# Reading a nanobody interface one side chain at a time

A loop leucine, flanked by lysines and glutamates, marks this site on a putative 2'-deoxynucleoside 5'-phosphate N-hydrolase 1 from the Patescibacteria group. The binder is a nanobody. Every structure and outcome here comes from computation, not measurement.

Target: MNKDIKIYFAGSIRGAEADRKNYLRIIKELKKRYIVLTEHVGNEKMLHKEKKLTDKEIESRDMRWLKEADFVVAEITSPSHGVGIELNESKHQKKPILCIHKNNDKKISAMISGCDDFFVASYTNIDDAISHVESFVKKNQ

Starting nanobody: QVQLVETGGGLVQPGGSLRLSCTASGFTLSDYITTWYRQAPGKQRELVAVIYPEDDDTNYTDSVRGRFTISRDNTKNMVYLQMNSLKPEDTAVYYCNVPGIGSWGQGTQVTVSS

Predicted structure:
Amino acid sequence: MNKDIKIYFAGSIRGAEADRKNYLRIIKELKKRYIVLTEHVGNEKMLHKEKKLTDKEIESRDMRWLKEADFVVAEITSPSHGVGIELNESKHQKKPILCIHKNNDKKISAMISGCDDFFVASYTNIDDAISHVESFVKKNQ
Amino acid sequence: QVQLVETGGGLVQPGGSLRLSCTASGFTLSDYITTWYRQAPGKQRELVAVIYPEDDDTNYTDSVRGRFTISRDNTKNMVYLQMNSLKPEDTAVYYCNVPGIGSWGQGTQVTVSS
């Protein structure tokens, strides 16, 4: 375990099922190396528990996690208002930010690809995604 | 009021065992990640073990893997660290911490000495 590193993983909670399955796989692999603050992303069982929380409670929790994070990893294949807000907040907090997306024909927003604070990488499989995260963590420690 | 209290520390001989407890009040531990850290004299605080809400998934730093076990008792709102086969290098103040709550306990001293 790469022990003192806390990752805030952001993904589209309301996105396609295939995206959520990728989040779960990525998070499972990251937990072998890092503390993943947002382990619930893409997990329907954990999202069901969130319905007991108010919107204010969810926002406050996520902002506290973001403040404690050493790194932000955003999966940006599917557009998400929440991910966009998290990315912008992460930028203002001066966090190291890696954005990953599936290697497909779809264009990434210019607001992301054009921002110097966001490092963007594509992946074709889970191992690619994990390699990008490990390289990014090593470079920005 | 949010509070974490560590107990169970003490003096033990090498090869001995101790069980540390982290008791939470003001929030439900099973909804959060709970971590154990330790700090030896003159060293930086280091992560020891983590337990996740989902399926009580756990991980450990390599120096304690196979010797220490983190666990949770939801009915008592407690997290434990079972420490077996203790070595002098395990001597430290042990702390529990819950990311996202921003709370630390006061720590409990573990001393492994002949």

Numbering runs sequentially along each chain, without an antibody scheme. Each variant is compared with the parent sequence, the best design so far.

## 1. Y to R at position 52

The binder's Y52, in CDR2, lies against target K31 and E39 and hydrogen-bonds to the backbone of target Y34 and V36. With arginine, predicted affinity falls sharply. No reliable binding arrangement emerges, perhaps because a flexible, charged chain cannot stand in for a rigid ring.

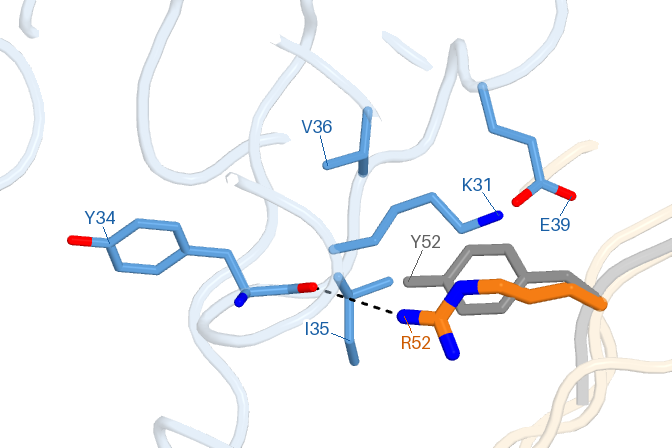
Y to R at position 52 near target K31, Y34, V36 and E39, with the old side chain gray, the new one orange and target residues blue. Only one of the repeated predictions is pictured each time, with dashes for its possible hydrogen bonds; some don't hold up in repeat predictions, and the text doesn't count them.

## 2. Y to D at position 52

Aspartate replaces the same tyrosine between target K31 and E39. The modelled interaction gets much weaker, and the binder's placement is again uncertain. Aspartate is probably too short to reach the target backbone, and target E39 may repel it.

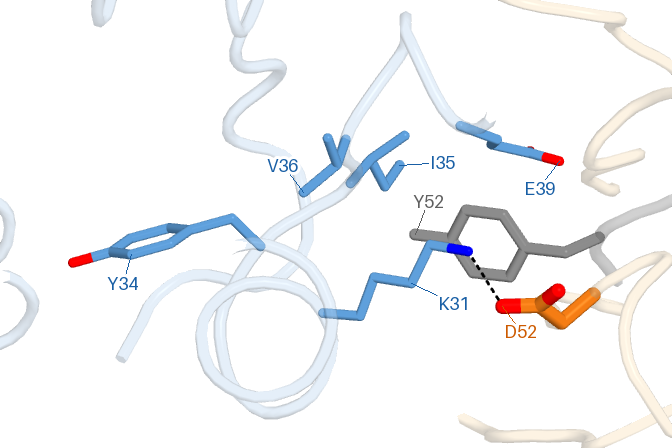
Y to D at position 52, with target K31, Y34, V36 and E39.

## 3. Y to Q at position 52

Glutamine offers a neutral alternative to tyrosine as a partner for the target backbone. This variant is expected to be a far weaker binder. It still touches target K31 and E39, but both backbone hydrogen bonds vanish, and new contacts elsewhere apparently cannot compensate.

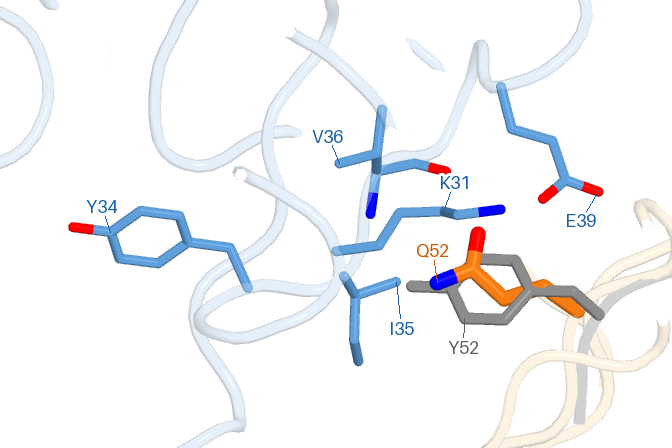
Y to Q at position 52, with target K31, Y34, V36 and E39.

## 4. P to Q at position 99

The binder's P99, in CDR3, rests against target L37. Predicted affinity is much lower with glutamine. The L37 contact survives, so contacts alone do not explain this; proline's rigidity may help shape the loop.

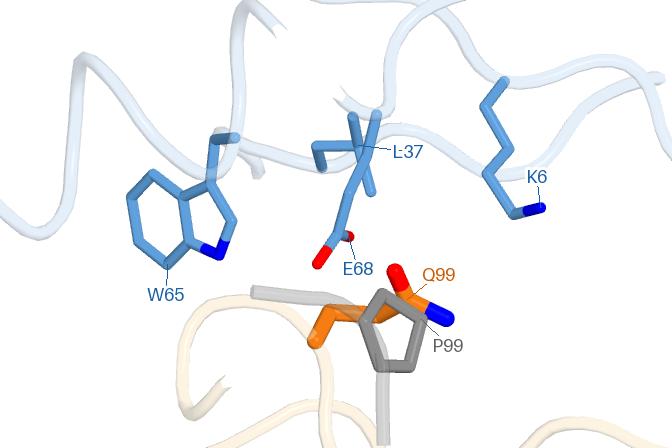
P to Q at position 99, near target L37 and W65.

## 5. D to G at position 55

The binder's D55, in CDR2, only grazes target K45. Glycine makes the modelled interaction stronger, and this variant becomes the parent sequence. G55 has no lasting target contact, although the binder's framework D62 now hydrogen-bonds to target N2. Glycine may relax the loop or relieve its crowded negative charge.

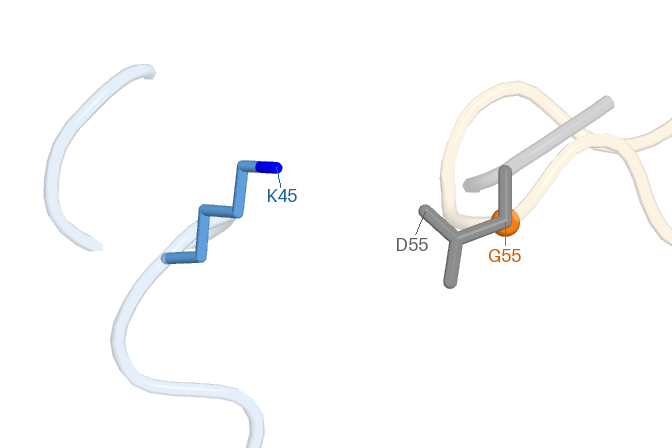
D to G at position 55, beside target K45.

## 6. Y to H at position 52

Histidine puts a smaller ring where tyrosine bonds to the backbone of target Y34 and V36. The predicted effect is negative. H52 stays against target K31 and E39 and hydrogen-bonds to E39, but loses both backbone bonds. A ring seems to do only part of tyrosine's job.

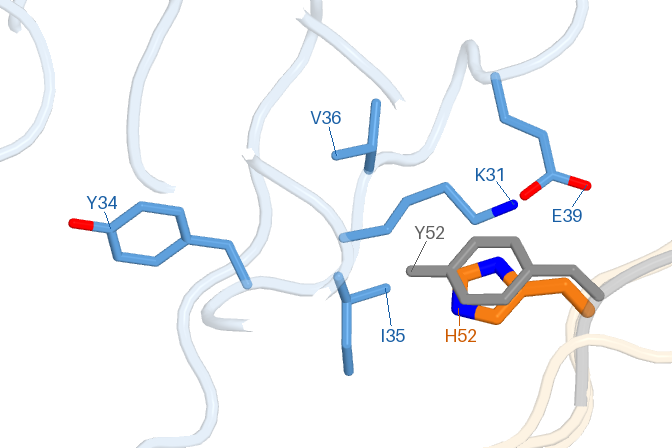
Y to H at position 52, with target K31, Y34, V36 and E39.

## 7. P to Y at position 53

The binder's P53, in CDR2, contacts target E39. With tyrosine, predicted affinity hardly moves, so proline stays. Y53 meets target M46 instead, while binder D31 gains a salt bridge to target K49 and binder E54 loses its backbone bond to target E39. These changes may cancel.

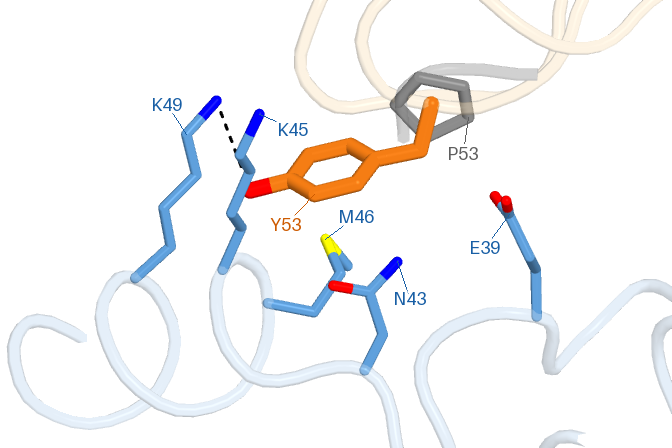
P to Y at position 53, near target E39, M46 and K49.

## 8. G to W at position 100

The backbone of the binder's G100, in CDR3, hydrogen-bonds to target R64 and E68. Tryptophan lowers predicted affinity greatly. Its ring touches target R61, R64 and W65, but those hydrogen bonds disappear, as does one from binder P99 to target W65. The bulk probably displaces the loop.

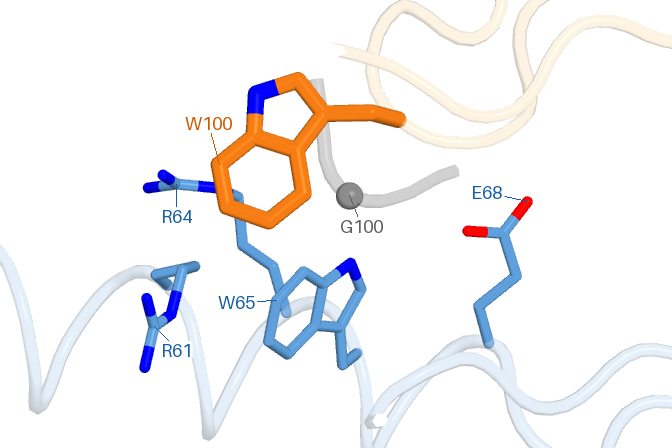
G to W at position 100, among target R61, R64, W65 and E68.

## 9. E to Q at position 54

The binder's E54, in CDR2, touches target M46 and bonds through its backbone to target E39. Glutamine leaves the modelled interaction about the same and is not kept. The M46 contact remains and the backbone bond goes. Removing the charge alone seems to achieve little.

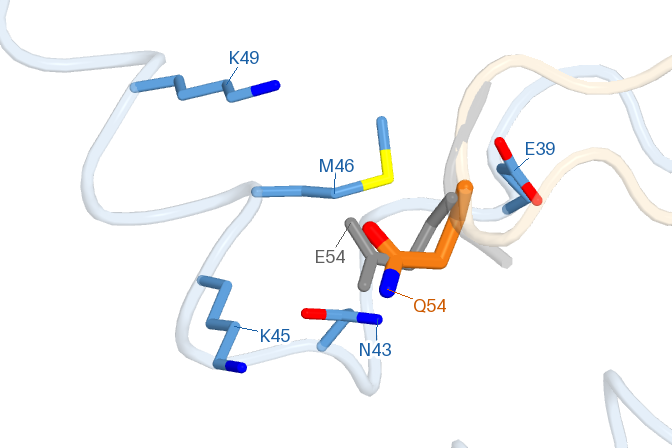
E to Q at position 54, near target E39, N43 and M46.

## 10. Y to I at position 52

Isoleucine puts a branched hydrocarbon in place of the tyrosine lying against target K31 and E39. Predicted affinity drops steeply, and the complex has no dependable arrangement. Hydrophobicity alone is apparently insufficient where tyrosine supplies hydrogen bonds.

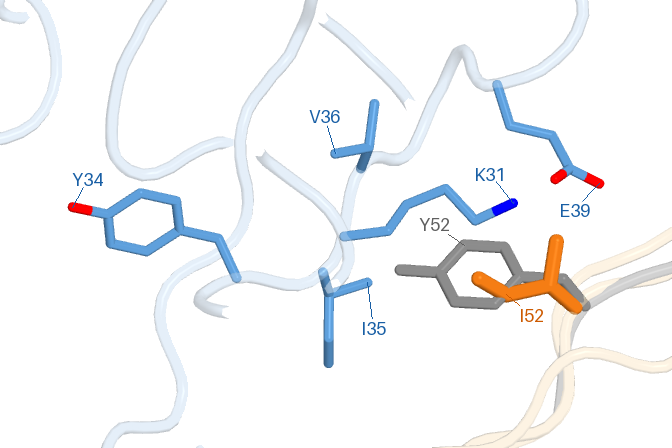
Y to I at position 52, overlaid on the parent's pose, with target K31, Y34, V36 and E39.

## 11. E to N at position 54

Asparagine shortens and neutralizes the binder glutamate that contacts target E39 and M46. The variant is expected to be a stronger binder and becomes the parent sequence. N54 keeps both contacts and adds a hydrogen bond to target N43. Since glutamine brings no gain, the shorter amide may simply fit better.

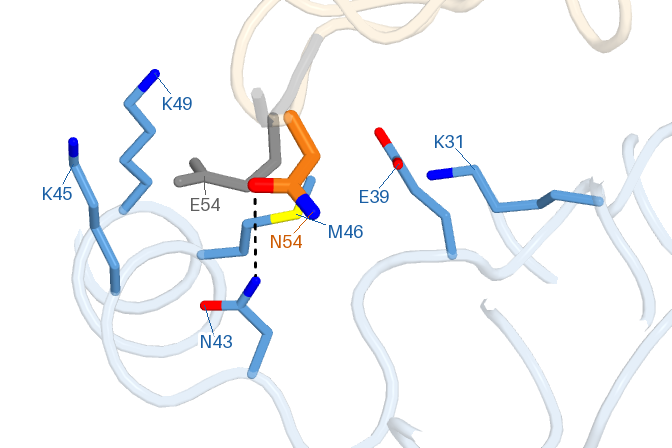
E to N at position 54, near target E39, N43 and M46.

## 12. G to D at position 100

Aspartate adds a charge where the binder's glycine bonds to target R64 and E68. The predicted effect is strongly negative, with no trustworthy placement of the binder. Repulsion from target E68 is one plausible cause.

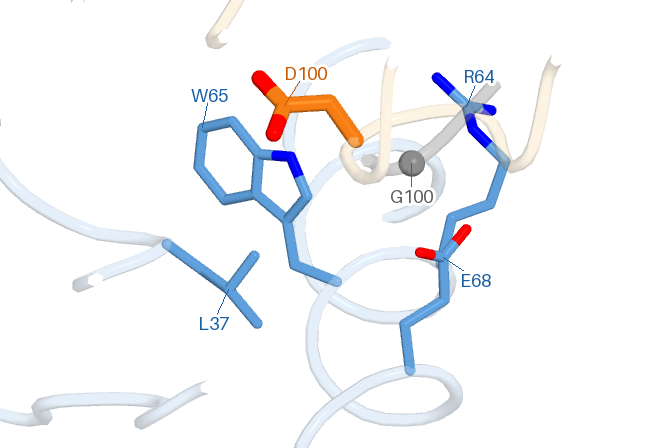
G to D at position 100, overlaid on the parent's pose, near target R64, W65 and E68.

## 13. D to Q at position 57

The binder's D57, in CDR2, forms a salt bridge with target K31 but sits near the like-charged target E39. Predicted affinity is essentially unchanged with glutamine, so aspartate remains. Q57 hydrogen-bonds to K31, probably giving up some attraction and some repulsion together.

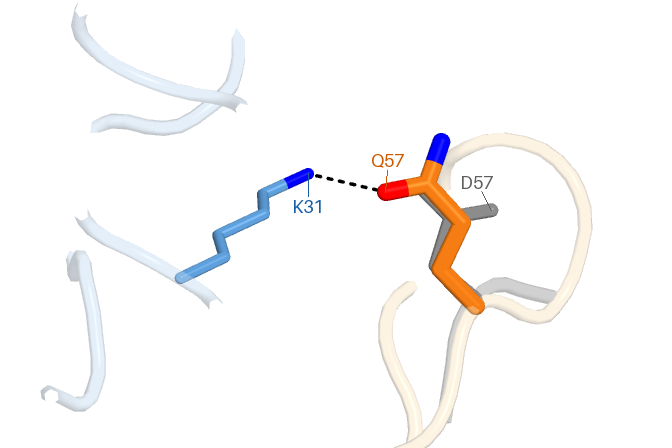
D to Q at position 57, beside target K31.

## 14. G to Q at position 100

Glutamine replaces the binder glycine whose backbone meets target R64 and E68. The modelled interaction holds roughly steady, and glycine is retained. Q100 instead touches target L37 and W65 and bonds to the L37 backbone, while several framework hydrogen bonds are lost. A neutral, flexible side chain can apparently find compensating contacts.

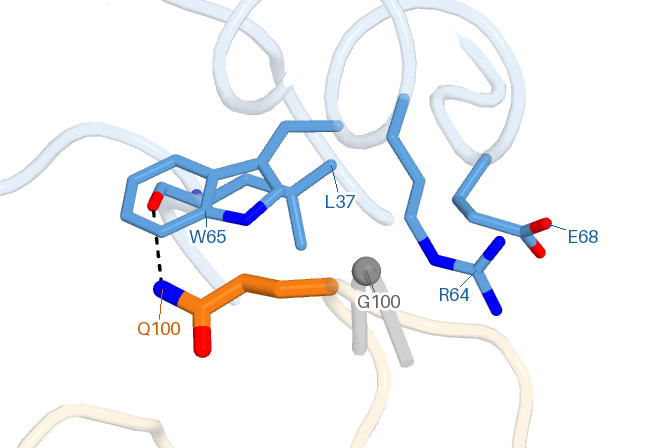
G to Q at position 100, among target L37, R64, W65 and E68.

## 15. T to V at position 35

The binder's T35, in CDR1, just brushes target I35. With valine, predicted affinity rises, making this the parent sequence. Binder V35 and I33 now both nestle against target I35, while binder L47 leaves it. Swapping a hydroxyl for a methyl likely suits this nonpolar neighbor.

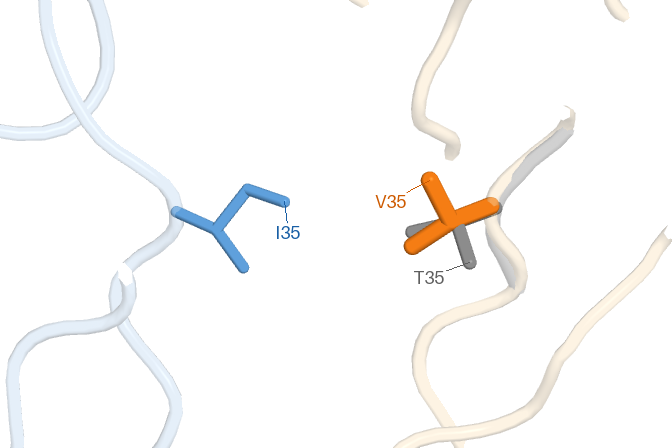
T to V at position 35, beside target I35.

## 16. N to G at position 54

In the current parent sequence, N54 touches target M46 and bonds through its backbone to target E39. Glycine has no clear predicted effect, so asparagine stays. G54 makes no persistent target contact, which suggests that asparagine's earlier advantage owes more to loop shape than to any one bond.

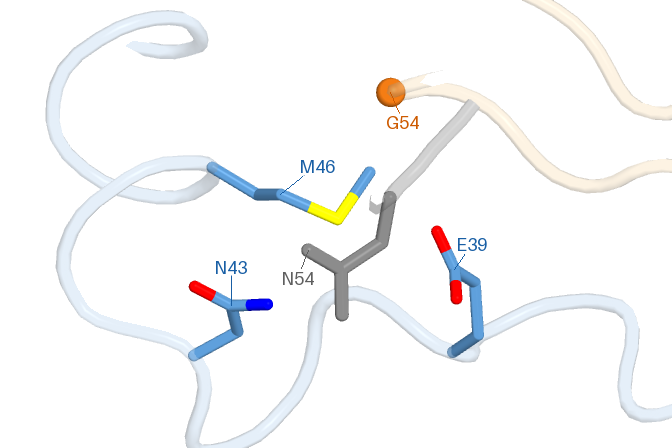
N to G at position 54, near target E39, N43 and M46.

## What the predictions favor

The best design is variant 15, which combines D to G at position 55, E to N at position 54 and T to V at position 35. It is expected to be a much stronger binder than the starting nanobody.

Final sequence: QVQLVETGGGLVQPGGSLRLSCTASGFTLSDYITVWYRQAPGKQRELVAVIYPNGDDTNYTDSVRGRFTISRDNTKNMVYLQMNSLKPEDTAVYYCNVPGIGSWGQGTQVTVSS

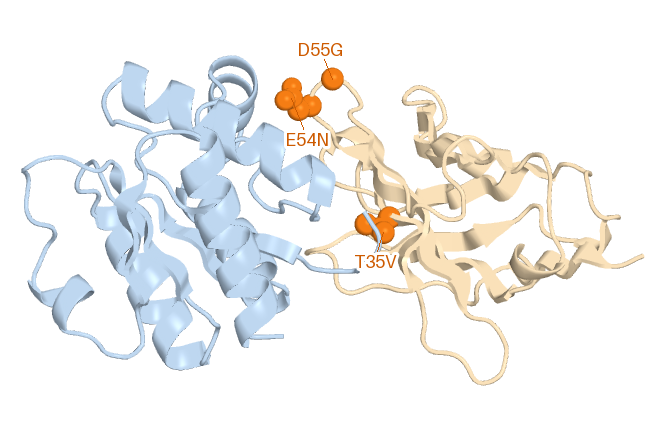
The final complex, with the target pale blue, the binder pale orange and changed side chains as orange spheres.

The predictions favor tyrosine at binder position 52, whose ring lies against target K31 and E39 and whose hydroxyl can reach the target backbone. They also favor nonpolar cover for target I35 and L37, supplied by binder I33, V35 and P99. Binder framework residues add hydrogen bonds near the target's N terminus, though no variant tests them.

Elsewhere in the binder's CDR2, glycine suits position 55 and a small neutral residue suits 54, while 53 accepts proline or tyrosine and 57 accepts aspartate or glutamine. In CDR3, position 100 takes glycine or glutamine. The replacements to avoid, by these predictions, are all those tried at 52, glutamine at 99, and tryptophan or aspartate at 100.